Mutating an antibody Fv against a Tistrella DUF6916 protein

The surface in question, on a DUF6916 domain-containing protein from Tistrella, centred on a loop that mixed aspartates with hydrophobic residues. Neighbouring strands added more nonpolar surface, a glutamine and an arginine. None of the antibodies was made or assayed, so structures and outcomes alike are predictions.

Target sequence: MRSPLDLTADEFEAAAAHPFDIPSGEAGVLIERLTLRSVTRKPPLPTFDRERFSLFLDGSRTDIAIDGQEVLLSHETMGQMRLFMVPIGRNPDGTVRYQIVFS

Starting Fv: VH: QVQLVQSGAEVKKPGASVKVSCKASGYIIIYYNTHWVRQAPGQGLEWMGWIKHSSGRTNYAQKVQGRVTMTADTSTSTAYMDLRSLRSDDTAVYYCAREFFRGELDVWGQGTTVTVSS VL: DIVMTQTPLSLSVTPGQPASISCKSSQSLLPSNGKIVLYWYLQKPGQPPQLLIYEVSNRFSGVPDRFSGSGSGTDFTLKISRVEAEDVGIYYCMQGTHKPPTFGQGTKVEIK

In silico complex, binder last:
């Protein structure tokens, strides 16, 4: 389990070629498969020694929209992480766009 | 197949309470919110409140605040609406509905008729 | 609470003719940081409501292209380009931009 404090924008950019999966708890069954579309960096704050950035991810299903909550993400090279993810829009193809904020 | 199936019709006297169930199938309820909407005979739709299944938080319409409790049992995929201190003007069809995104109510239960009469 | 006012309250239409339903809000539905949360529902006789249009103008899955939504600010419109027998029922607008969510009073559409 990766700590959110150790995750960097560069790691996510390097990992974008492979999906971020939300497992169902049942082997081989996924709640959603997310594609990382972009990483947006923000100016640093004087009181923070960590970078600030957002991830924008697209789901693959048209029959689910995950309400804002902490989700377990599994990625083939980054491993597992628990991150707070919110839906921010419905895409033209019916899939949902999500945001994860690192502040 | 995504669906919501509600409990059967109820006849109550003023001052009693009613608890309507709403069983979800075809989706995992902790990823969604459930709304309750009622419709008095010959009248329009009236929003009653929602429950956010991920946290258990609720938000109730002011008209029913203090008389309504919305709950859920995620192990049975069932949401509940408990309305207390019933009045004759609570006579209505009560619907549960799934919020897909930003208040979009995309799947509705069949409705539960509650009749309050002396 | 935001009041949603629909006009007309009742509409009798010859099959194949267009219909238009207005929905006006007591305050602007433009949010500070997002999209207008304005929906249209149809309640057919004896059925629960069903979603037609989400976020002002987007048709829900399976909704025929004769249905269209438009508007911004306080003024919104649902249009049916050619009314068919299966379109009979009560149409509701609903806003979710402001808490609490509120419905219009409904527009009953009948066939002449």
């Amino acid at each position: 389990m990766r700590s959110p404090l150790d995750l960097t924008a560069d790691e996510f950019e390097a990992a974008a070629a492979h999906p971020f999966d939300i497992p169902s708890g049942e082997a081989g069954v996924l709640i959603e498969r997310l594609t990382l579309r972009s990483v947006t960096r923000k100016p640093p704050l004087p009181t923070f020694d960590r970078e600030r950035f957002s991830l924008f991810l697209d789901g693959s299903r048209t029959d689910i929209a995950i309400d804002g909550q902490e989700v377990l993400l599994s990625h083939e090279t980054m491993g597992q992480m628990r991150l707070f993810m919110v839906p921010i829009g419905r895409n033209p193809d019916g899939t949902v766009r999500y945001q994860i904020v690192f502040s | 197949q995504v669906q919501l199936v509600q409990s059967g019709a109820e006849v109550k006297k003023p001052g009693a309470s009613v608890k309507v169930s709403c069983k979800a199938s075809g989706y995992i309820i902790i990823y969604y919110n459930t709304h309750w909407v009622r419709q008095a005979p010959g009248q329009g739709l009236e929003w009653m409140g929602w429950i956010k299944h991920s946290s258990g938080r609720t938000n109730y319409a002011q008209k029913v605040q203090g008389r309504v409790t919305m709950t859920a049992d995620t192990s049975t995929s069932t949401a509940y609406m408990d309305l207390r201190s019933l009045r004759s003007d609570d006579t209505a069809v009560y619907y549960c509905a799934r919020e897909f995104f930003r208040g979009e109510l995309d799947v509705w239960g069949q409705g539960t008729t509650v009749t309050v009469s002396s | 609470d935001i009041v949603m006012t629909q006009t007309p309250l009742s509409l009798s239409v010859t099959p194949g003719q267009p219909a238009s339903i207005s929905c006006k809000s007591s305050q602007s539905l433009l949010p500070s940081n997002g999209k207008i949360v304005l929906y249209w529902y149809l309640q057919k006789p004896g059925q629960p409501p069903q979603l037609l249009i989400y976020e002002v103008s987007n048709r829900f899955s399976g909704v025929p292209d004769r249905f269209s939504g438009s508007g911004s600010g306080t003024d919104f419109t649902l249009k049916i380009s050619r009314v068919e027998a299966e379109d009979v029922g009560i149409y509701y607008c609903m806003q979710g931009t402001h808490k609490p969510p509120t419905f219009g009073q409904g527009t009953k559409v009948e066939i002449k």

Numbering runs sequentially along each chain, without an antibody scheme. Antibody residues are marked heavy or light, and all others belong to the target, whose loop spanned T62 to G68. Each trial mutated the template, meaning the best design so far. The starting Fv could not be placed reliably on the target.

Trial 1 combined heavy I30->T in CDR-H1 with heavy E104->A in CDR-H3, which lowered predicted affinity. One mutation traded a hydrophobic side chain for a small polar one and the other removed a charge, but neither model was settled enough to explain the loss.

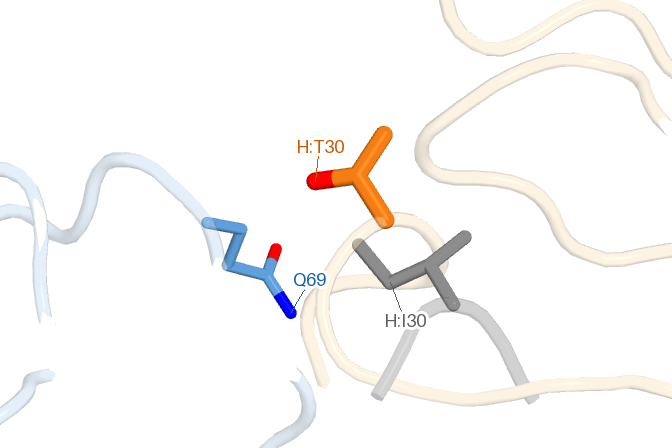
Heavy I30->T near target Q69, with the old side chain gray, the new one orange and the target blue. Only one of the repeated predictions is pictured each time, with dashes for its possible hydrogen bonds; some don't hold up in repeat predictions, and the text doesn't count them.

In trial 2, the variant with heavy Y31->F in CDR-H1 and light Y54->D in the framework was predicted to associate less readily than the template. Its position remained uncertain, so no contacts could account for the result.

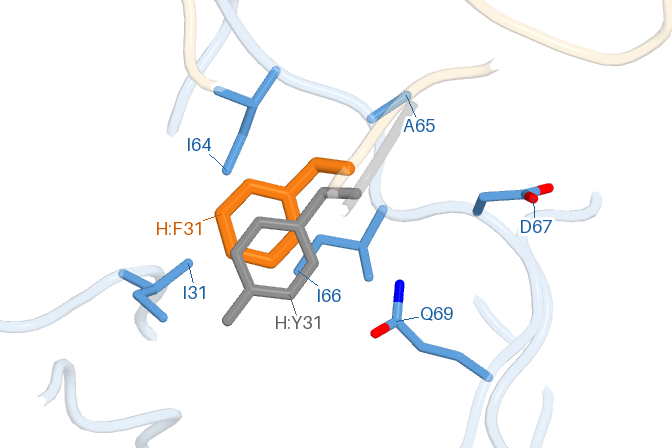
Heavy Y31->F among target I31, I64, I66 and D67.

Trial 3 assessed heavy I30->Y alone, and the modelled binder underperformed the template. An aromatic ring served less well here than branched isoleucine, though there was no dependable pose to show why.

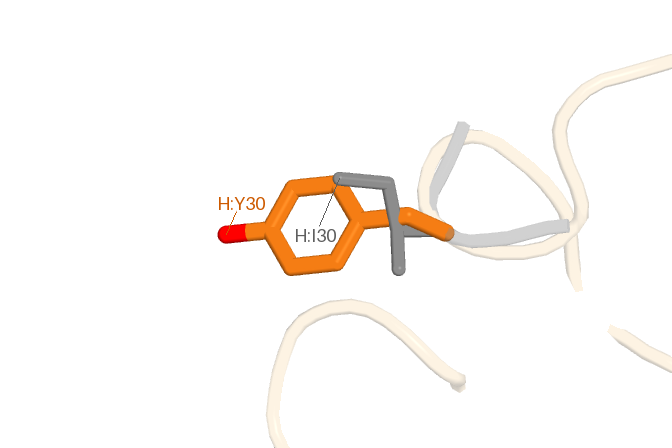
Heavy I30->Y, with the old binder laid onto the new pose and no target residue near enough to draw.

When the binder took on heavy N33->S in trial 4, its predicted engagement was greatly enhanced. A well-defined complex appeared, with this CDR-H1 serine hydrogen-bonded to D67. The shorter side chain probably let the two loops approach while still offering the carboxylate a donor. This design became the template.

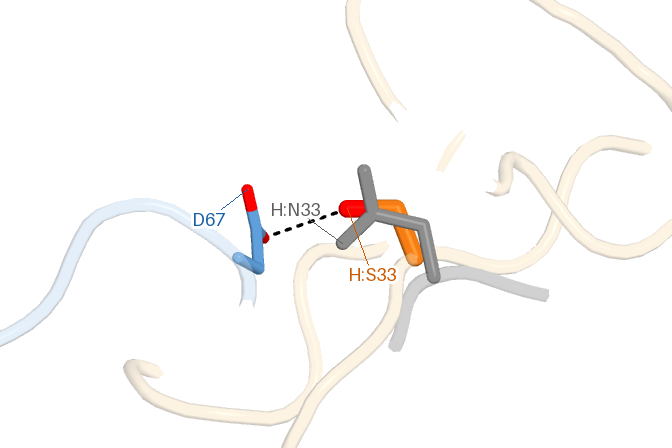
Heavy N33->S beside target D67.

In trial 5, heavy Y31->M with heavy R102->Y pushed predicted binding sharply downward. The original tyrosine had rested against target I31, I64 and I66, sharing a backbone hydrogen bond with D67, while the CDR-H3 arginine lay against I88. The variant had no reliable placement, and either mutation could have been responsible.

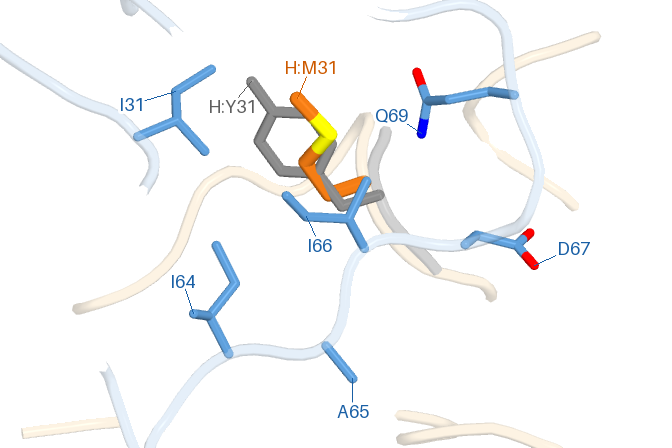
Heavy Y31->M among target I31, I64, I66 and D67.

Trial 6 introduced heavy Y31->F and light K35->I, and the binder was now predicted to bind more readily. Phenylalanine kept the tyrosine's isoleucine contacts and backbone bond, and such a greasy patch plausibly had no use for a hydroxyl. Light 35, in CDR-L1, made no lasting contact before or after, although an indirect contribution could not be excluded. Both mutations were carried forward, despite the loss of hydrogen bonds from heavy S33 to D67 and from heavy K52 to the G68 backbone.

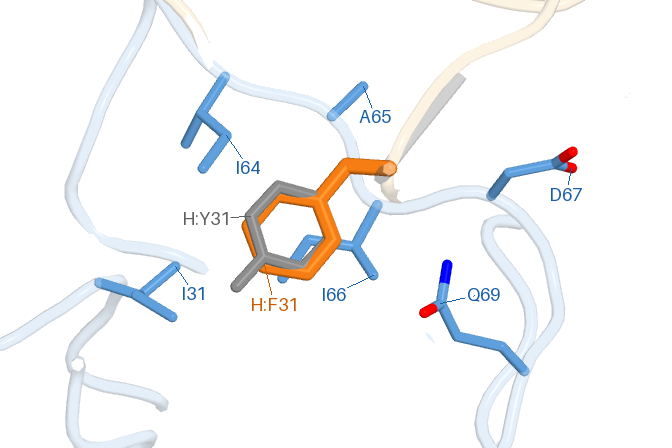
Heavy Y31->F with target I31, I64, I66 and D67.

Trial 7 paired heavy Y32->R with heavy S54->H, which lowered predicted affinity substantially. Arginine kept the tyrosine's hydrogen bond to the A65 backbone, added one to the D63 backbone and touched I64. Histidine, in CDR-H2, met Q69 as serine had, and heavy S33 regained D67. However, heavy F31 came off I64 and heavy F100 off D63, suggesting that the added polar bonds did not repay the disturbed packing.

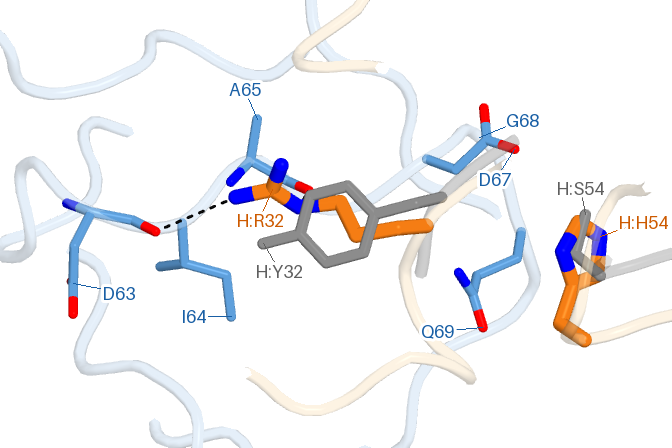
Heavy Y32->R and heavy S54->H with target D63, I64, A65 and Q69.

In trial 8, the variant with heavy F100->L and light Y54->R was predicted to associate about as readily as the template, which was retained. Leucine held D63 and I64 but gave up A65 and R90. Arginine lay against R90 as tyrosine had, bringing like charges together. Shifts elsewhere may have compensated, including heavy F101 reaching R90 and heavy S54 hydrogen-bonding to D67.

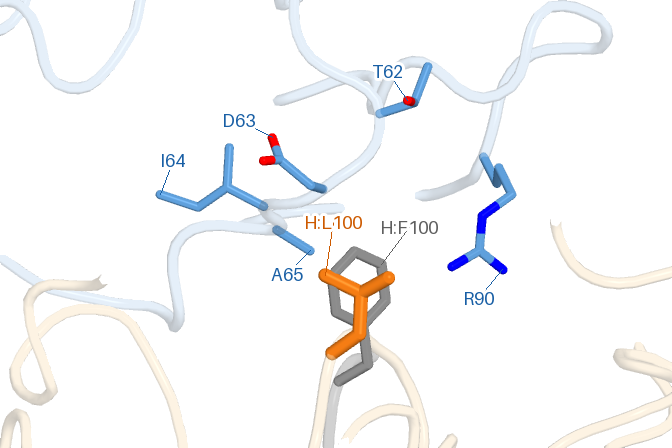
Heavy F100->L with target D63, I64, A65 and R90.

Trial 9 assessed heavy F31->W with heavy F101->V, and the modelled binder fell far short of the template. Tryptophan exchanged I64 for Q69, while heavy I30 and heavy S54 lost their own contacts with Q69. Valine kept P87 and G89 but traded I88 for R90. The larger ring may have displaced its neighbours, or valine may have covered the strand too thinly.

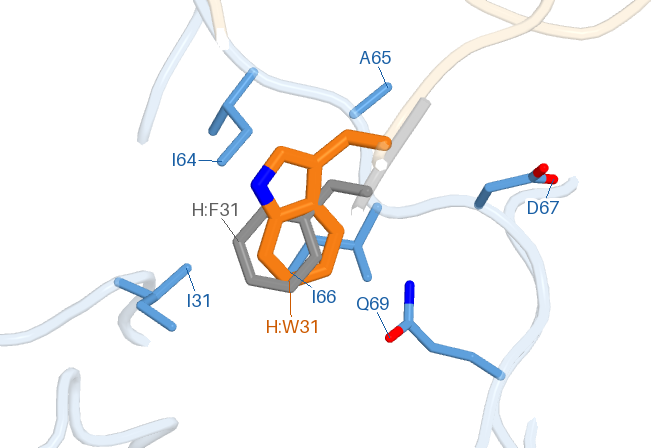
Heavy F31->W among target I31, I64, I66 and Q69.

With heavy Y32->F and heavy H53->N in trial 10, predicted engagement was enhanced. Heavy 32 gave up its hydrogen bond to the A65 backbone and settled against I64, and heavy S33 recovered its bond to D67. Heavy 53 had no persistent contact in either form. Nonpolar packing was a plausible source of the gain, but the mutations were not separated, and both entered the template.

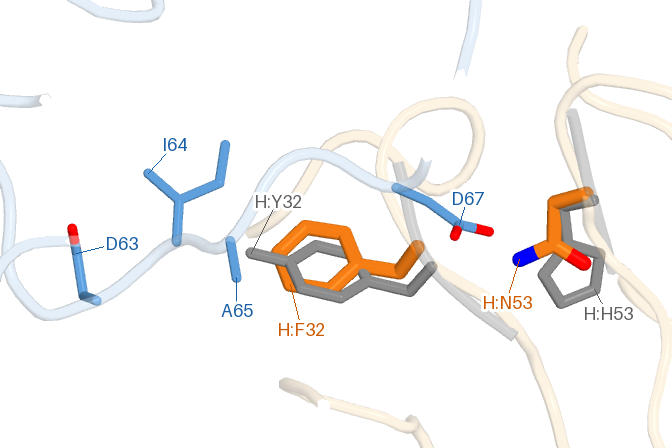
Heavy Y32->F and heavy H53->N with target I64, A65 and D67.

In trial 11, heavy F32->L alone drove predicted binding steeply downward. Leucine still touched I64, but heavy F31 no longer did, and heavy K52 lost its salt bridge to D67. New hydrogen bonds to the G68 and D63 backbones did not make up the difference. The ring at heavy 32 probably helped to seat its neighbour.

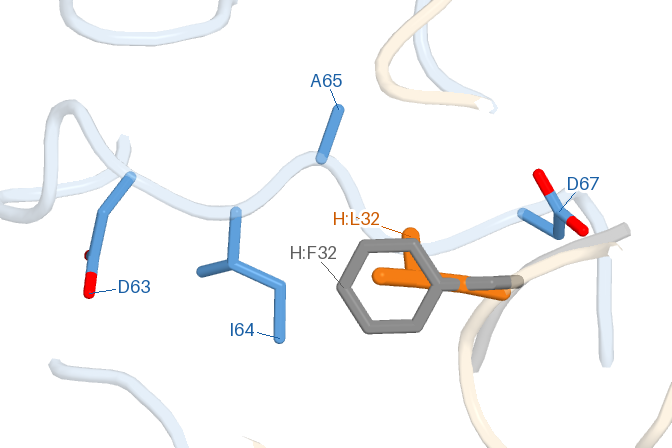
Heavy F32->L with target D63, I64, A65 and D67.

Trial 12 introduced heavy F31->S and heavy F101->Y, and the binder was expected to bind much less readily. The phenylalanines had covered, respectively, the isoleucine patch and the surface formed by A65, P87, I88 and G89. Removing one ring and adding a hydroxyl to the other may have spoiled that nonpolar fit, but the variant's pose was too uncertain to tell.

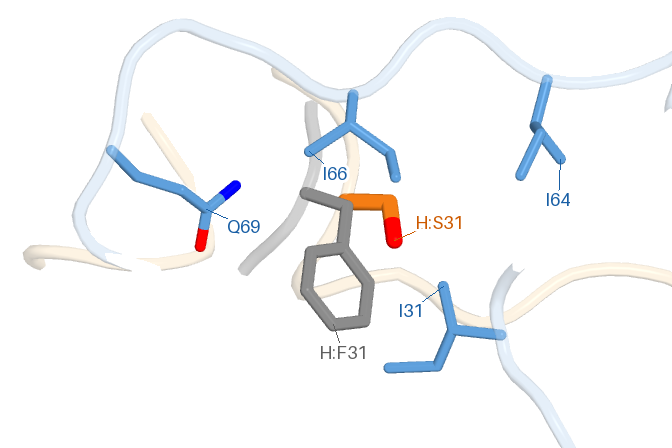
Heavy F31->S among target I31, I64, I66 and Q69.

Trial 13 combined heavy F31->E with heavy F101->T, which lowered predicted affinity severely. The same rings were replaced, and again no trustworthy complex emerged. A carboxylate would presumably be costly to bury among isoleucines, and threonine offered little surface to lay over P87 and I88.

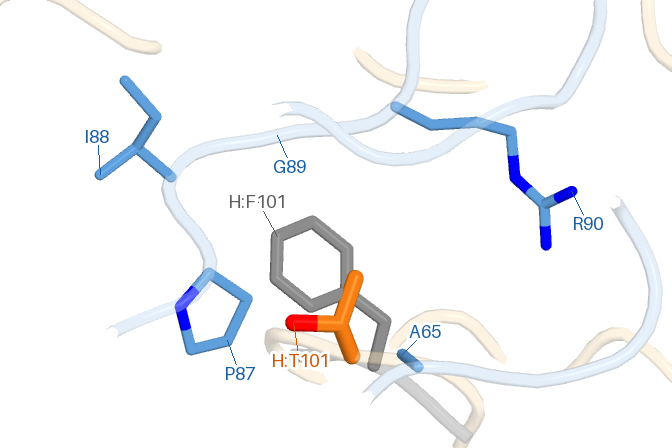
Heavy F101->T with target A65, P87, I88 and G89.

In trial 14, the variant with heavy S33->G and light Y54->N was predicted to associate far less readily than the template. Glycine, lacking the hydroxyl that had bonded to D67, only grazed it, and the heavy K52 salt bridge went too. Asparagine scarcely reached R90, where tyrosine had rested. A looser hold on either charged residue could have contributed.

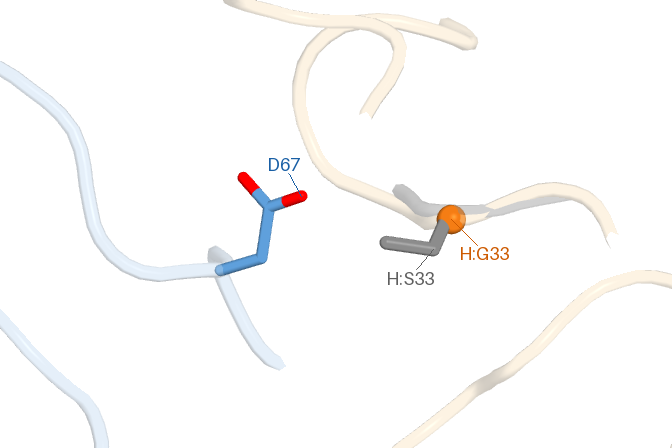
Heavy S33->G beside target D67.

Trial 15 assessed heavy F31->L with heavy F32->W, and the modelled binder underperformed the template by a wide margin. Leucine kept target I31, I66 and the backbone bond to D67 but lost I64, while tryptophan spread from I64 onto A65. Both positions stayed hydrophobic, so size and shape seemed to matter as well.

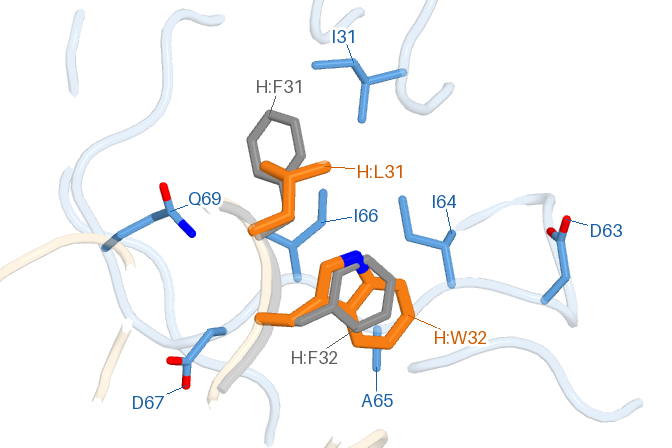
Heavy F31->L and heavy F32->W with target I31, I64, A65 and I66.

When the binder took on heavy F32->T and heavy K52->T in trial 16, its predicted engagement was impaired. The lysine's salt bridge to D67 gave way to a glancing contact. Heavy T32 still met I64, but heavy F31 lost that residue and heavy F101 lost A65. The contacts did not explain why this cost less than leucine alone at heavy 32.

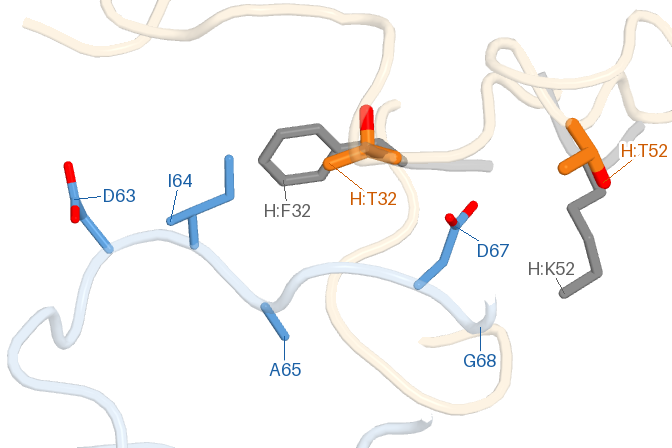
Heavy F32->T and heavy K52->T with target I64, A65, D67 and G68.

In trial 17, heavy I30->M with heavy F100->D sent predicted binding far downward. Heavy I30 had bonded to Q69 through its backbone, and heavy F100 had spanned D63, I64, A65 and R90. The variant could not be placed with confidence. An aspartate near D63 and nonpolar I64 was a reasonable suspect, though the methionine may have shared the blame.

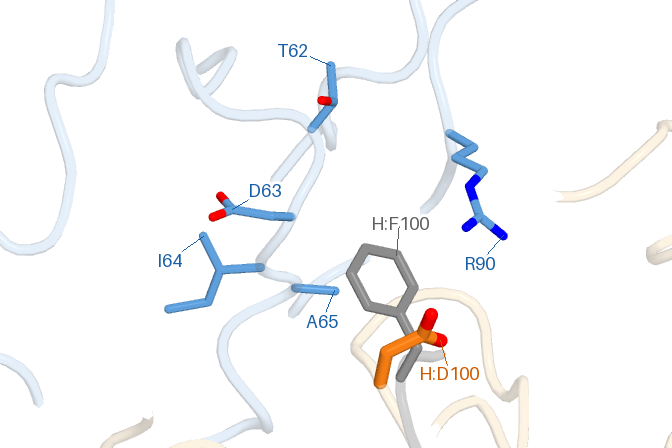
Heavy F100->D, laid onto the earlier design's pose, with target D63, I64, A65 and R90.

Trial 18 introduced heavy F31->M and heavy S54->G, and the binder was predicted to bind far less readily. Methionine slid from I64 toward Q69 and V71, and its backbone hydrogen bond moved from D67 to Q69. Glycine lost the serine's contact with Q69, and heavy I30 lost its bond there. CDR-H1 appeared to have slipped along the target.

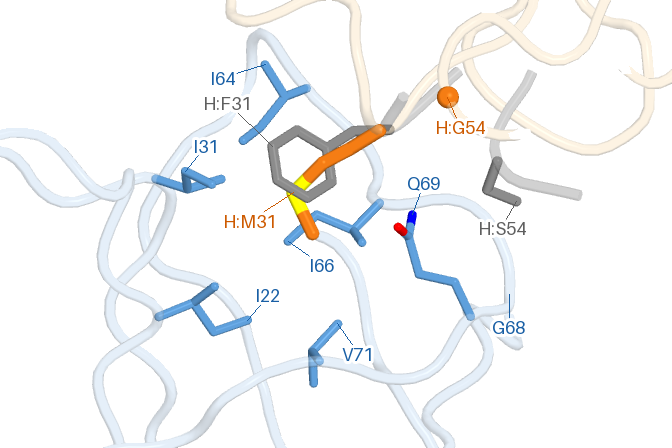
Heavy F31->M and heavy S54->G with target I31, I64, I66, Q69 and V71.

The best design was the template from trial 10, carrying heavy Y31->F, heavy Y32->F, heavy N33->S, heavy H53->N and light K35->I. It had a confidently modelled interface and was predicted to bind far better than the starting Fv.

Final Fv: VH: QVQLVQSGAEVKKPGASVKVSCKASGYIIIFFSTHWVRQAPGQGLEWMGWIKNSSGRTNYAQKVQGRVTMTADTSTSTAYMDLRSLRSDDTAVYYCAREFFRGELDVWGQGTTVTVSS VL: DIVMTQTPLSLSVTPGQPASISCKSSQSLLPSNGIIVLYWYLQKPGQPPQLLIYEVSNRFSGVPDRFSGSGSGTDFTLKISRVEAEDVGIYYCMQGTHKPPTFGQGTKVEIK

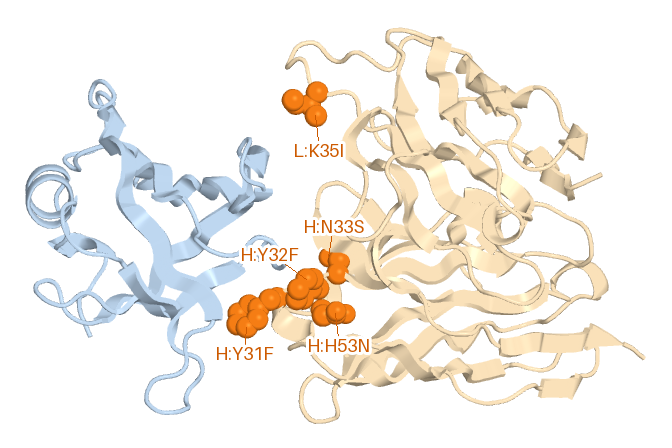
The whole final complex, with the target pale blue, the binder pale orange and side chains that differ from the start as orange spheres.

The predictions favored a binder that covered the target's nonpolar surface with rings and met its charges with polar partners. Phenylalanine was preferred at heavy 31, against target I31, I64 and I66, at heavy 32 against I64, and at heavy 101 over A65 and P87 to G89. Heavy 100 suited a hydrophobic side chain, with leucine tolerated in one pairing. D67 was best met by serine at heavy 33, lysine at heavy 52 and the backbone of heavy 31. Around this core, heavy E104 formed a salt bridge with R90, light Y54 lay against the same arginine, heavy R102 bonded to the I88 backbone, and heavy I30 and heavy S54 held Q69.

The predictions disfavored shrinking or enlarging the rings at heavy 31 and 32, putting acidic or small polar residues on the hydrophobic patches, and removing the partners of D67. Since most mutations came in pairs, the firmest preferences were those isolated by single changes: a small hydrogen-bonding serine over asparagine at heavy 33, and phenylalanine over leucine at heavy 32.